# Substitutions in a minibinder against a Flavobacterium DUF3887 protein

The target is a DUF3887 domain-containing protein from an unclassified Flavobacterium.

Target sequence: MKLKLLLFLAVPFFIACNSNVTKGGLKQDERAAEAVGGWLYYYSMNKNYDSIYNLMGDDYFAKSSKEKLKNYLLEKEAKLGEIKTFEIKDWQKNTSTDESNADAHYVLKYNVEYANGKSEEILYLSKEGKDLKITDYKVIAAGL

Starting binder: NESEEEIKERIIRILKRIEDALEELIDALEEAIEEDDDSEEAEELRDAIFLIMIRVQILIRKLENQ

The predicted pose of the binder on its target:
């Protein structure tokens, strides 16, 4: 009962806010990809590593591990400090054909500001079943 | 008589209340999506609201660090 009231009240808010977001040119699928990136940084700021692992797909773990990922994130924090802000710099949707979003791969590029420096960060995304998953995550920062 | 710092702190409190409300709405949408996996509208709304919440969080961090 209260849940249906919440959804009813949220519809006008969604229309207003979605109009502002869609003025940036984001389509439904692109919004879903940006949400995955948003979750990564949200969990990173809260140091919720278990939830970060759930964002990663099988293709990510085919070439890495939870332990390697956690060590990478801890080393990043030790060198750069805490995340202050992040902003999407660019994104690309790559398909092998014109036919299907099921073949789509997304590349999201971020400018990230830390307490002790800045980085360019790249997320590679693809669908695994109905879910969009991170298949690679790269951090490019000055020095090491 | 309110200083600029006191105004900034009031803005931060308002933004934190908005963030809390967005988190509750996201939680409610996640429950609805679990009950009805066909609800494409709920998934779209959840993603849009989450991206707004992230923008609110970034704004709060910027204000706290000024």
């Amino acid at each position: 009962m209260k849940l249906k009231l919440l959804l009813f009240l949220a519809v006008p808010f969604f229309i207003a806010c979605n109009s502002n977001v869609t003025k940036g040119g984001l389509k439904q699928d692109e919004r879903a990809a940006e949400a995955v990136g948003g979750w990564l940084y949200y969990y990173s700021m809260n140091k919720n590593y278990d939830s970060i692992y759930n964002l990663m797909g099988d293709d990510y773990f085919a070439k890495s591990s939870k332990e390697k990922l956690k060590n990478y994130l801890l080393e990043k924090e030790a060198k750069l400090g805490e995340i202050k802000t992040f902003e999407i710099k660019d994104w690309q949707k790559n398909t092998s054909t014109d036919e299907s979003n099921a073949d789509a791969h997304y590349v999201l590029k971020y400018n990230v500001e830390y307490a002790n420096g800045k980085s360019e960060e790249i997320l590679y995304l693809s669908k695994e079943g109905k879910d969009l998953k991170i298949t690679d995550y790269k951090v490019i920062a000055a020095g090491l | 008589n309110e200083s600029e710092e006191e105004i900034k702190e009031r803005i931060i409190r308002i933004l934190k209340r908005i963030e809390d409300a967005l988190e509750e709405l996201i939680d409610a949408l996640e429950e609805a999506i679990e009950e009805d996996d066909d609800s494409e509208e709920a998934e779209e709304l959840r993603d849009a609201i989450f991206l707004i919440m992230i923008r609110v969080q970034i704004l709060i961090r910027k204000l706290e660090n000024q």

All structures and binding changes described here are computational predictions, not experimental observations.

## Asp47Val

Does Asp47Val make the binder–target association less stable? Yes, it is predicted to be far less stable. On the binder's second helix, Asp47 rests against target Arg31 and Ala35, whereas the valine variant cannot be placed reliably. A carboxylate probably suits the neighboring arginine better than a branched hydrocarbon does. The starting design remains the incumbent, the best so far.

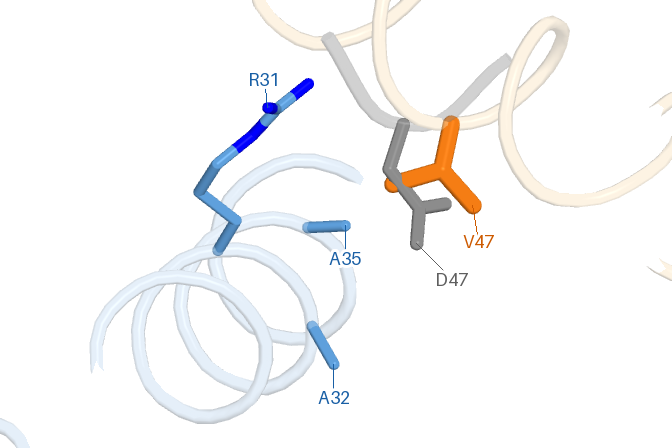
Asp47Val, with the old side chain gray, the new one orange, and target Arg31, Ala32 and Ala35 blue. These views use one predicted model apiece and draw its polar contacts as dashes; the discussion ignores those that don't recur across predictions.

## Met53Phe

Does Met53Phe leave binding unchanged? No, predicted binding goes up, and this variant becomes the incumbent. On the second helix, methionine only grazes target Tyr42, while phenylalanine packs against it. Contact between aromatic rings may outweigh the hydrogen bond lost between binder Glu40 and target Gln28.

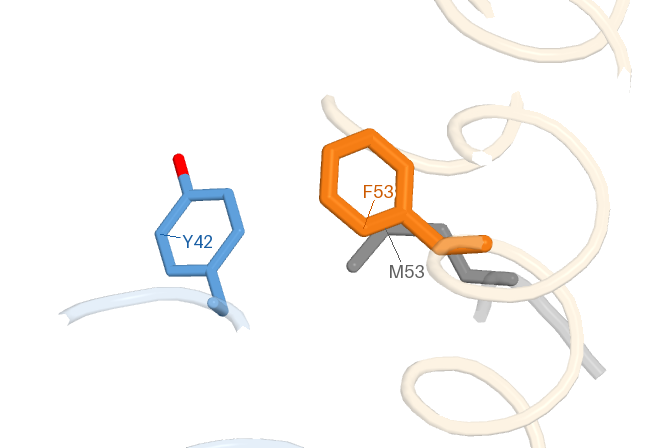
Met53Phe beside target Tyr42.

## Gln66Met

Should we expect Gln66Met to keep, gain or lose binding? It is predicted to keep it, and the incumbent stays. The pose shifts, but the binder's last residue makes no lasting target contact in either form.

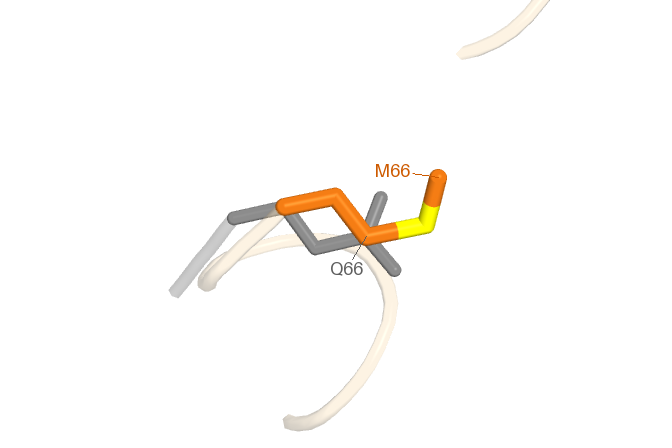
Gln66Met, with the old binder laid onto the new pose and no target residue nearby.

## Glu31Trp

Is Glu31Trp worth making? Probably not; binding is predicted to fall. Neither side chain holds the target from this first-helix position. The binder shifts, its Glu44 gaining a hydrogen bond to target Gln28 and its Arg61 losing contact with target Met45. The contacts do not reveal why.

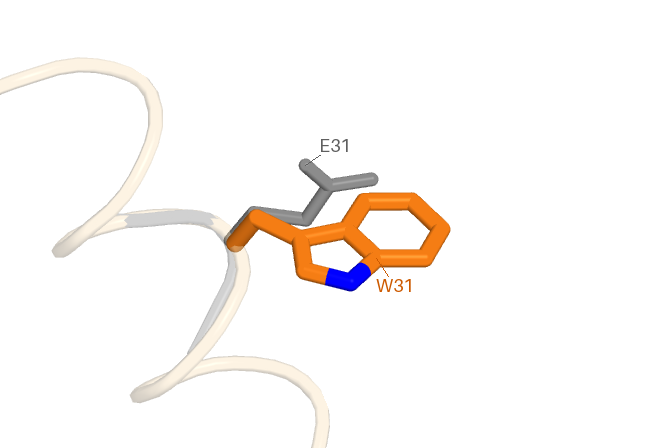
Glu31Trp, with the old binder overlaid on the new pose and no target residue in range.

## Phe53Leu

Does Phe53Leu destabilize the association? Yes, sharply, according to the prediction. Phenylalanine lies against target Tyr42, but leucine yields no dependable pose. Hydrophobicity alone seems insufficient: branched leucine may fit less well than either a flat ring or flexible methionine. The binder keeps Phe53.

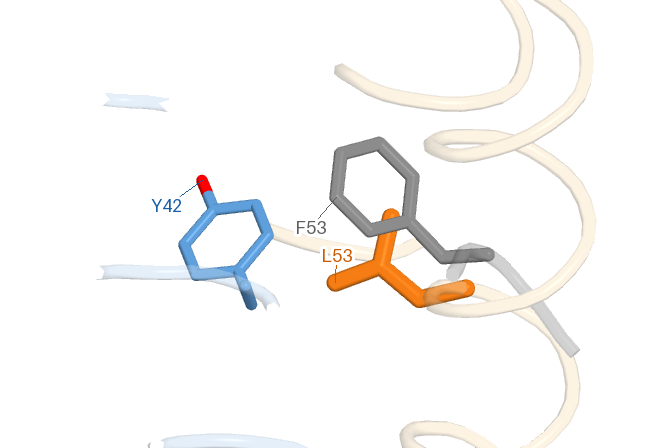
Phe53Leu beside target Tyr42.

## Glu4Asp and Glu44Asp

Do Glu4Asp and Glu44Asp leave binding unchanged? No, computed binding rises, and both are carried forward. Binder position 4, on the first helix, has no steady contact either way. On the second helix, Asp44 retains glutamate's packing against target Gln28 and adds a salt bridge to target Arg31. As the pose shifts, binder Glu40 gains a backbone hydrogen bond to target Gln28. The shorter acid may position its charge better, though this trial does not separate the substitutions.

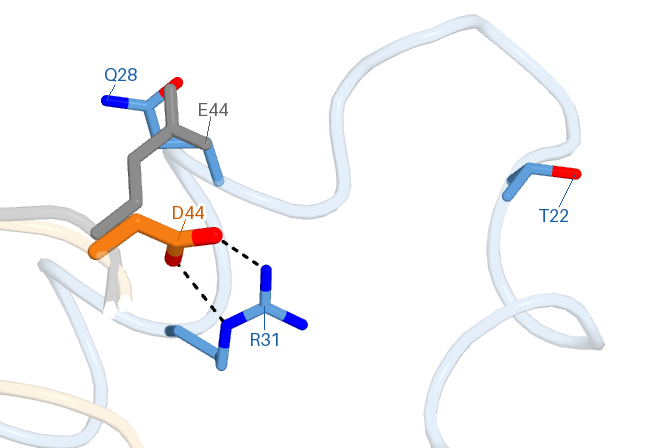
Glu44Asp with target Thr22, Gln28 and Arg31.

## Asp47Ser

Is Asp47Ser expected to keep, gain or lose binding? It is expected to lose binding. Aspartate packs against target Ala35, while serine merely brushes target Arg31, Ala32 and Ala35. Binder Phe50 reaches target Tyr42, but the binder loses its Glu40 backbone bond and its Arg61 packing on target Met45. Both aspartate's size and its charge may matter.

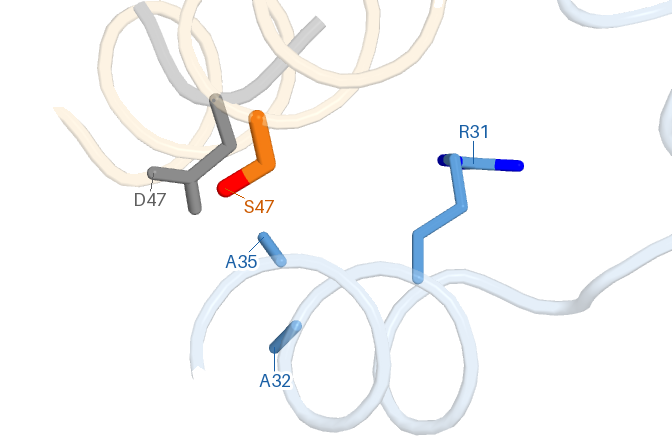
Asp47Ser with target Arg31, Ala32 and Ala35.

## Ala28Ile and Asp44Gln

Are Ala28Ile and Asp44Gln worthwhile? Probably not; predicted binding drops. Binder position 28, on the first helix, has no stable contact before or after. Glutamine still meets target Gln28, but its neutral amide cannot form the salt bridge with target Arg31, and binder Glu40 loses its backbone bond. These losses are plausible causes, although isoleucine could contribute.

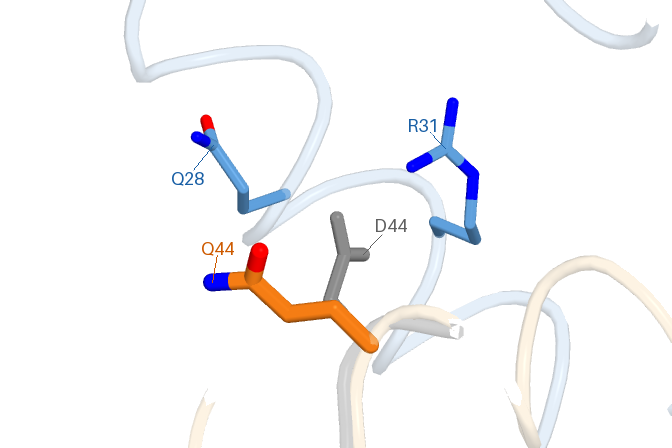
Asp44Gln with target Gln28 and Arg31.

## Asp44Ile

Does Asp44Ile make the association less stable? Yes, the modelled association weakens. Isoleucine keeps the packing against target Gln28, but a backbone hydrogen bond replaces the salt bridge to target Arg31. Binder Ile52 picks up target Phe13, while binder Glu40 again loses its backbone bond. The new contacts apparently cannot repay these losses.

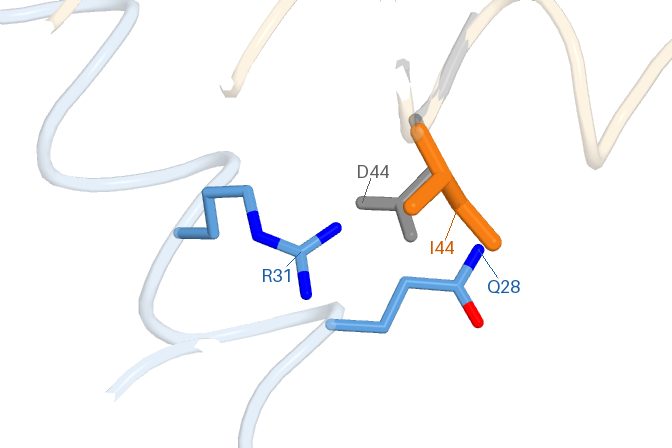
Asp44Ile with target Gln28 and Arg31, the old binder laid onto the new pose.

## Ala28Val and Leu51Val

Do Ala28Val and Leu51Val leave binding as it is? No, predicted binding falls steeply. Binder position 28 still has no steady contact. On the second helix, Val51 meets target Glu34 and Ala35 as leucine does, and the shifted pose even brings binder Asp47 against target Ala32. The contacts do not explain the loss, though valine generally favors helices less than alanine or leucine.

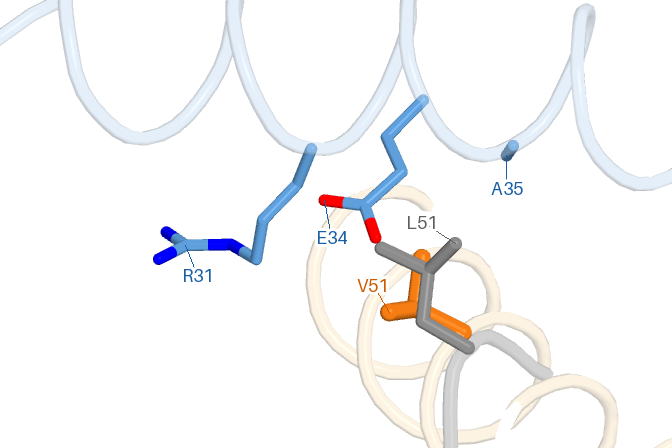
Leu51Val with target Arg31, Glu34 and Ala35.

## Leu45Val and Leu51Met

Would Leu45Val with Leu51Met keep, gain or lose binding? A large loss is predicted. On the second helix, Val45 packs against target Phe14, which leucine only skims, while Met51 leaves target Glu34 and Ala35 for Gly38. The shifted binder gains contacts elsewhere, but its Phe50 leaves target Ala35 and its Arg61 loses a hydrogen bond to the target's Ile83 backbone. The substitutions may together seat the helix less well.

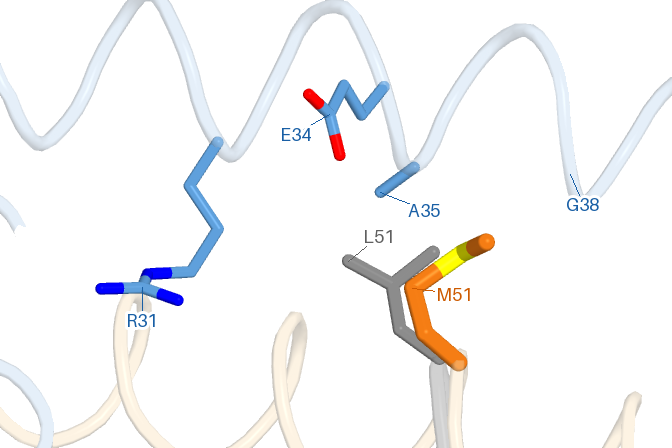
Leu51Met with target Arg31, Glu34, Ala35 and Gly38.

## Asp44Glu and Arg55Phe

Is it worth combining Asp44Glu and Arg55Phe? Probably not; computed binding is far weaker. Glutamate keeps touching target Gln28 but loses the salt bridge to target Arg31. Further along the second helix, Arg55 pairs with target Glu34, whereas phenylalanine finds no steady partner. The pose shifts, and binder Glu40 loses its backbone bond. Removing both charge pairs probably contributes to the drop.

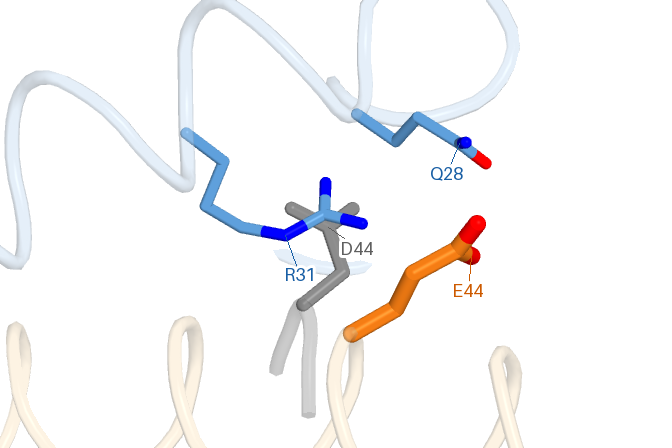
Asp44Glu with target Gln28 and Arg31.

## Leu45Met and Ile54Met

Do Leu45Met and Ile54Met destabilize the association? No, predicted stability is about the same, so the incumbent stays. In a shifted pose, binder position 45 gives up a faint contact with target Phe14. Met54, also on the second helix, preserves isoleucine's packing against target Tyr42 and Phe86, suggesting some freedom in hydrophobic shape.

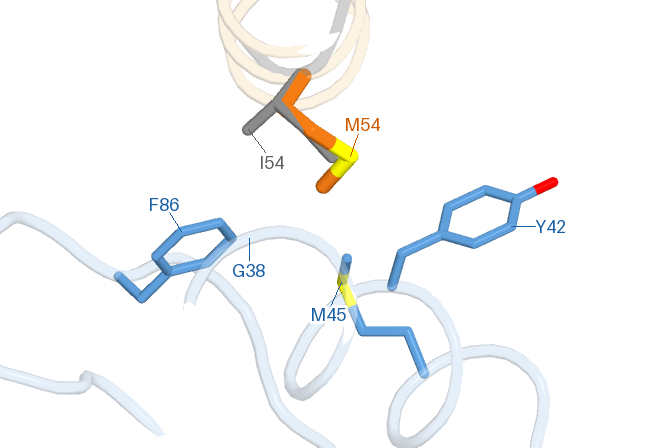
Ile54Met with target Gly38, Tyr42, Met45 and Phe86, the old binder laid onto the new pose.

## Phe50Ser

Does Phe50Ser leave binding unchanged? No, binding is predicted to rise, giving a new incumbent. In the middle of the second helix, phenylalanine covers target Ala35, Gly38 and Trp39, while serine touches only Trp39.

The binder resettles: its loop residue Asp37 forms a salt bridge with target Lys130, its Asp47 reaches target Ala32, and its Phe53 meets target Trp39. Binder Ile58 and Lys62 leave target Thr85, and binder Arg61 releases the target's Ile83 backbone. Removing the bulky ring may let neighboring side chains fit better.

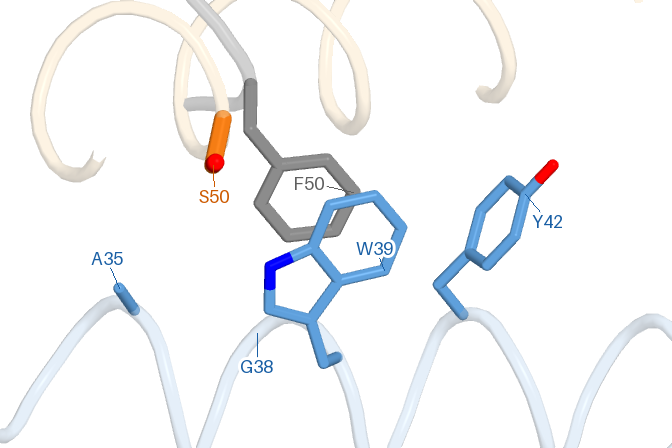
Phe50Ser with target Ala35, Gly38, Trp39 and Tyr42.

## Glu40Asp and Leu51Tyr

Should Glu40Asp with Leu51Tyr keep, gain or lose binding? The prediction is a heavy loss. Binder position 40, on the second helix, retains its backbone bond to target Gln28. The pose shifts, and binder Tyr51 abandons leucine's partners, target Glu34 and Ala35, to pack against and hydrogen-bond with target Asn20. Tyrosine may be too large for leucine's site, though its effect is not isolated.

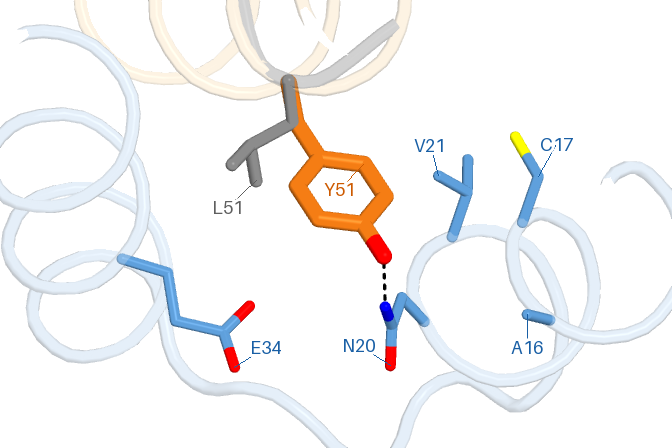
Leu51Tyr with target Ala16, Cys17, Asn20, Val21 and Glu34, the old binder laid onto the new pose.

## Ile54Phe and Ile58Leu

Are Ile54Phe and Ile58Leu worth adopting? Not for binding; little change is expected, and the incumbent stays. Phenylalanine keeps isoleucine's contacts with target Gly38, Trp39, Tyr42 and Phe86 and adds Ala35. A turn along the helix, leucine preserves packing against target Met45 and Phe86. The shift brings binder Leu51 against target Arg31 but costs the salt bridge to target Lys130, packing on target Val11 and a hydrogen bond to the target's Phe86 backbone. Gains and losses may cancel.

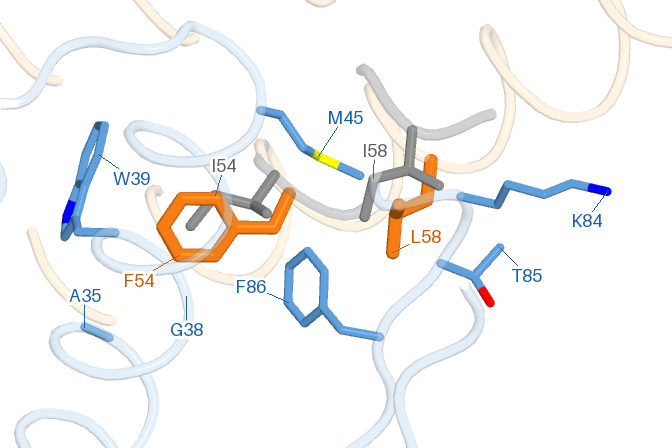
Ile54Phe and Ile58Leu among target residues including Ala35, Gly38, Trp39, Met45 and Phe86.

## Asp47Ile and Gln57Thr

Do Asp47Ile and Gln57Thr make the association less stable? Yes, much less stable in the prediction. Isoleucine retains contact with target Arg31 and Ala32 but loses Ala35. On the same helix, threonine still touches target Tyr42 but lacks glutamine's hydrogen bond to target Asn46. The shifted binder also loses packing from its Leu45 and Ile54, while its Arg55 trades the target's Phe86 backbone for target Glu34. The result fits a preference for aspartate at binder position 47, although either substitution could be responsible.

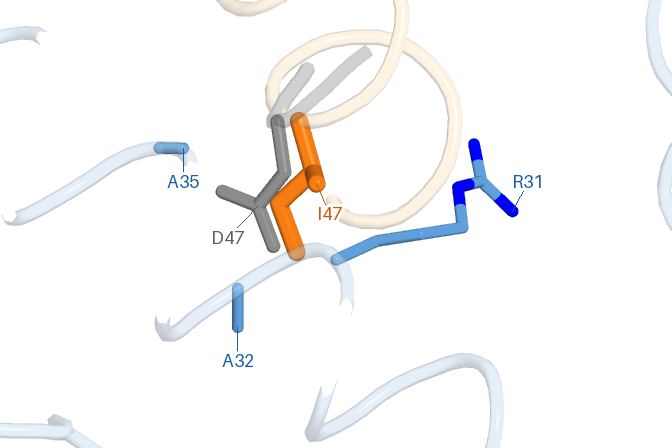
Asp47Ile with target Arg31, Ala32 and Ala35.

## What this target wants from a binder

The best design carries Glu4Asp, Glu44Asp, Phe50Ser and Met53Phe. It has a confidently modelled interface and is predicted to bind far better than the start.

Final binder: NESDEEIKERIIRILKRIEDALEELIDALEEAIEEDDDSEEAEDLRDAISLIFIRVQILIRKLENQ

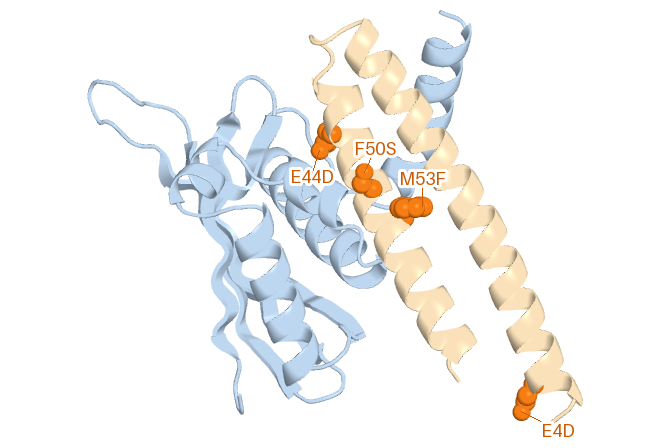
The final complex, with the target pale blue, the binder pale orange and side chains that differ from the start as orange spheres.

The predictions favor an interface carried by the binder's second helix. Near target Arg31, they prefer short acids at binder positions 44 and 47. Near target Trp39 and Tyr42, they prefer a small serine at binder position 50 and an aromatic ring at 53. Binder positions 54 and 58 accept the hydrophobic alternatives tried against target Phe86, without a predicted gain. Leucine is the safest choice at binder position 51, since every replacement fares far worse, although each comes with another substitution.

Polar contacts surround this packing in the final model. Binder Asp37, Glu41 and Arg55 form salt bridges with target Lys130, Lys23 and Glu87 respectively, and binder Gln57 and Arg61 hydrogen-bond to target Asn46. Their individual contributions remain untested.

In the binder, the predictions argue against removing the charge at 44 or 47, putting leucine at 53 or tryptophan at 31, and assuming that a side chain with more contacts makes a better design.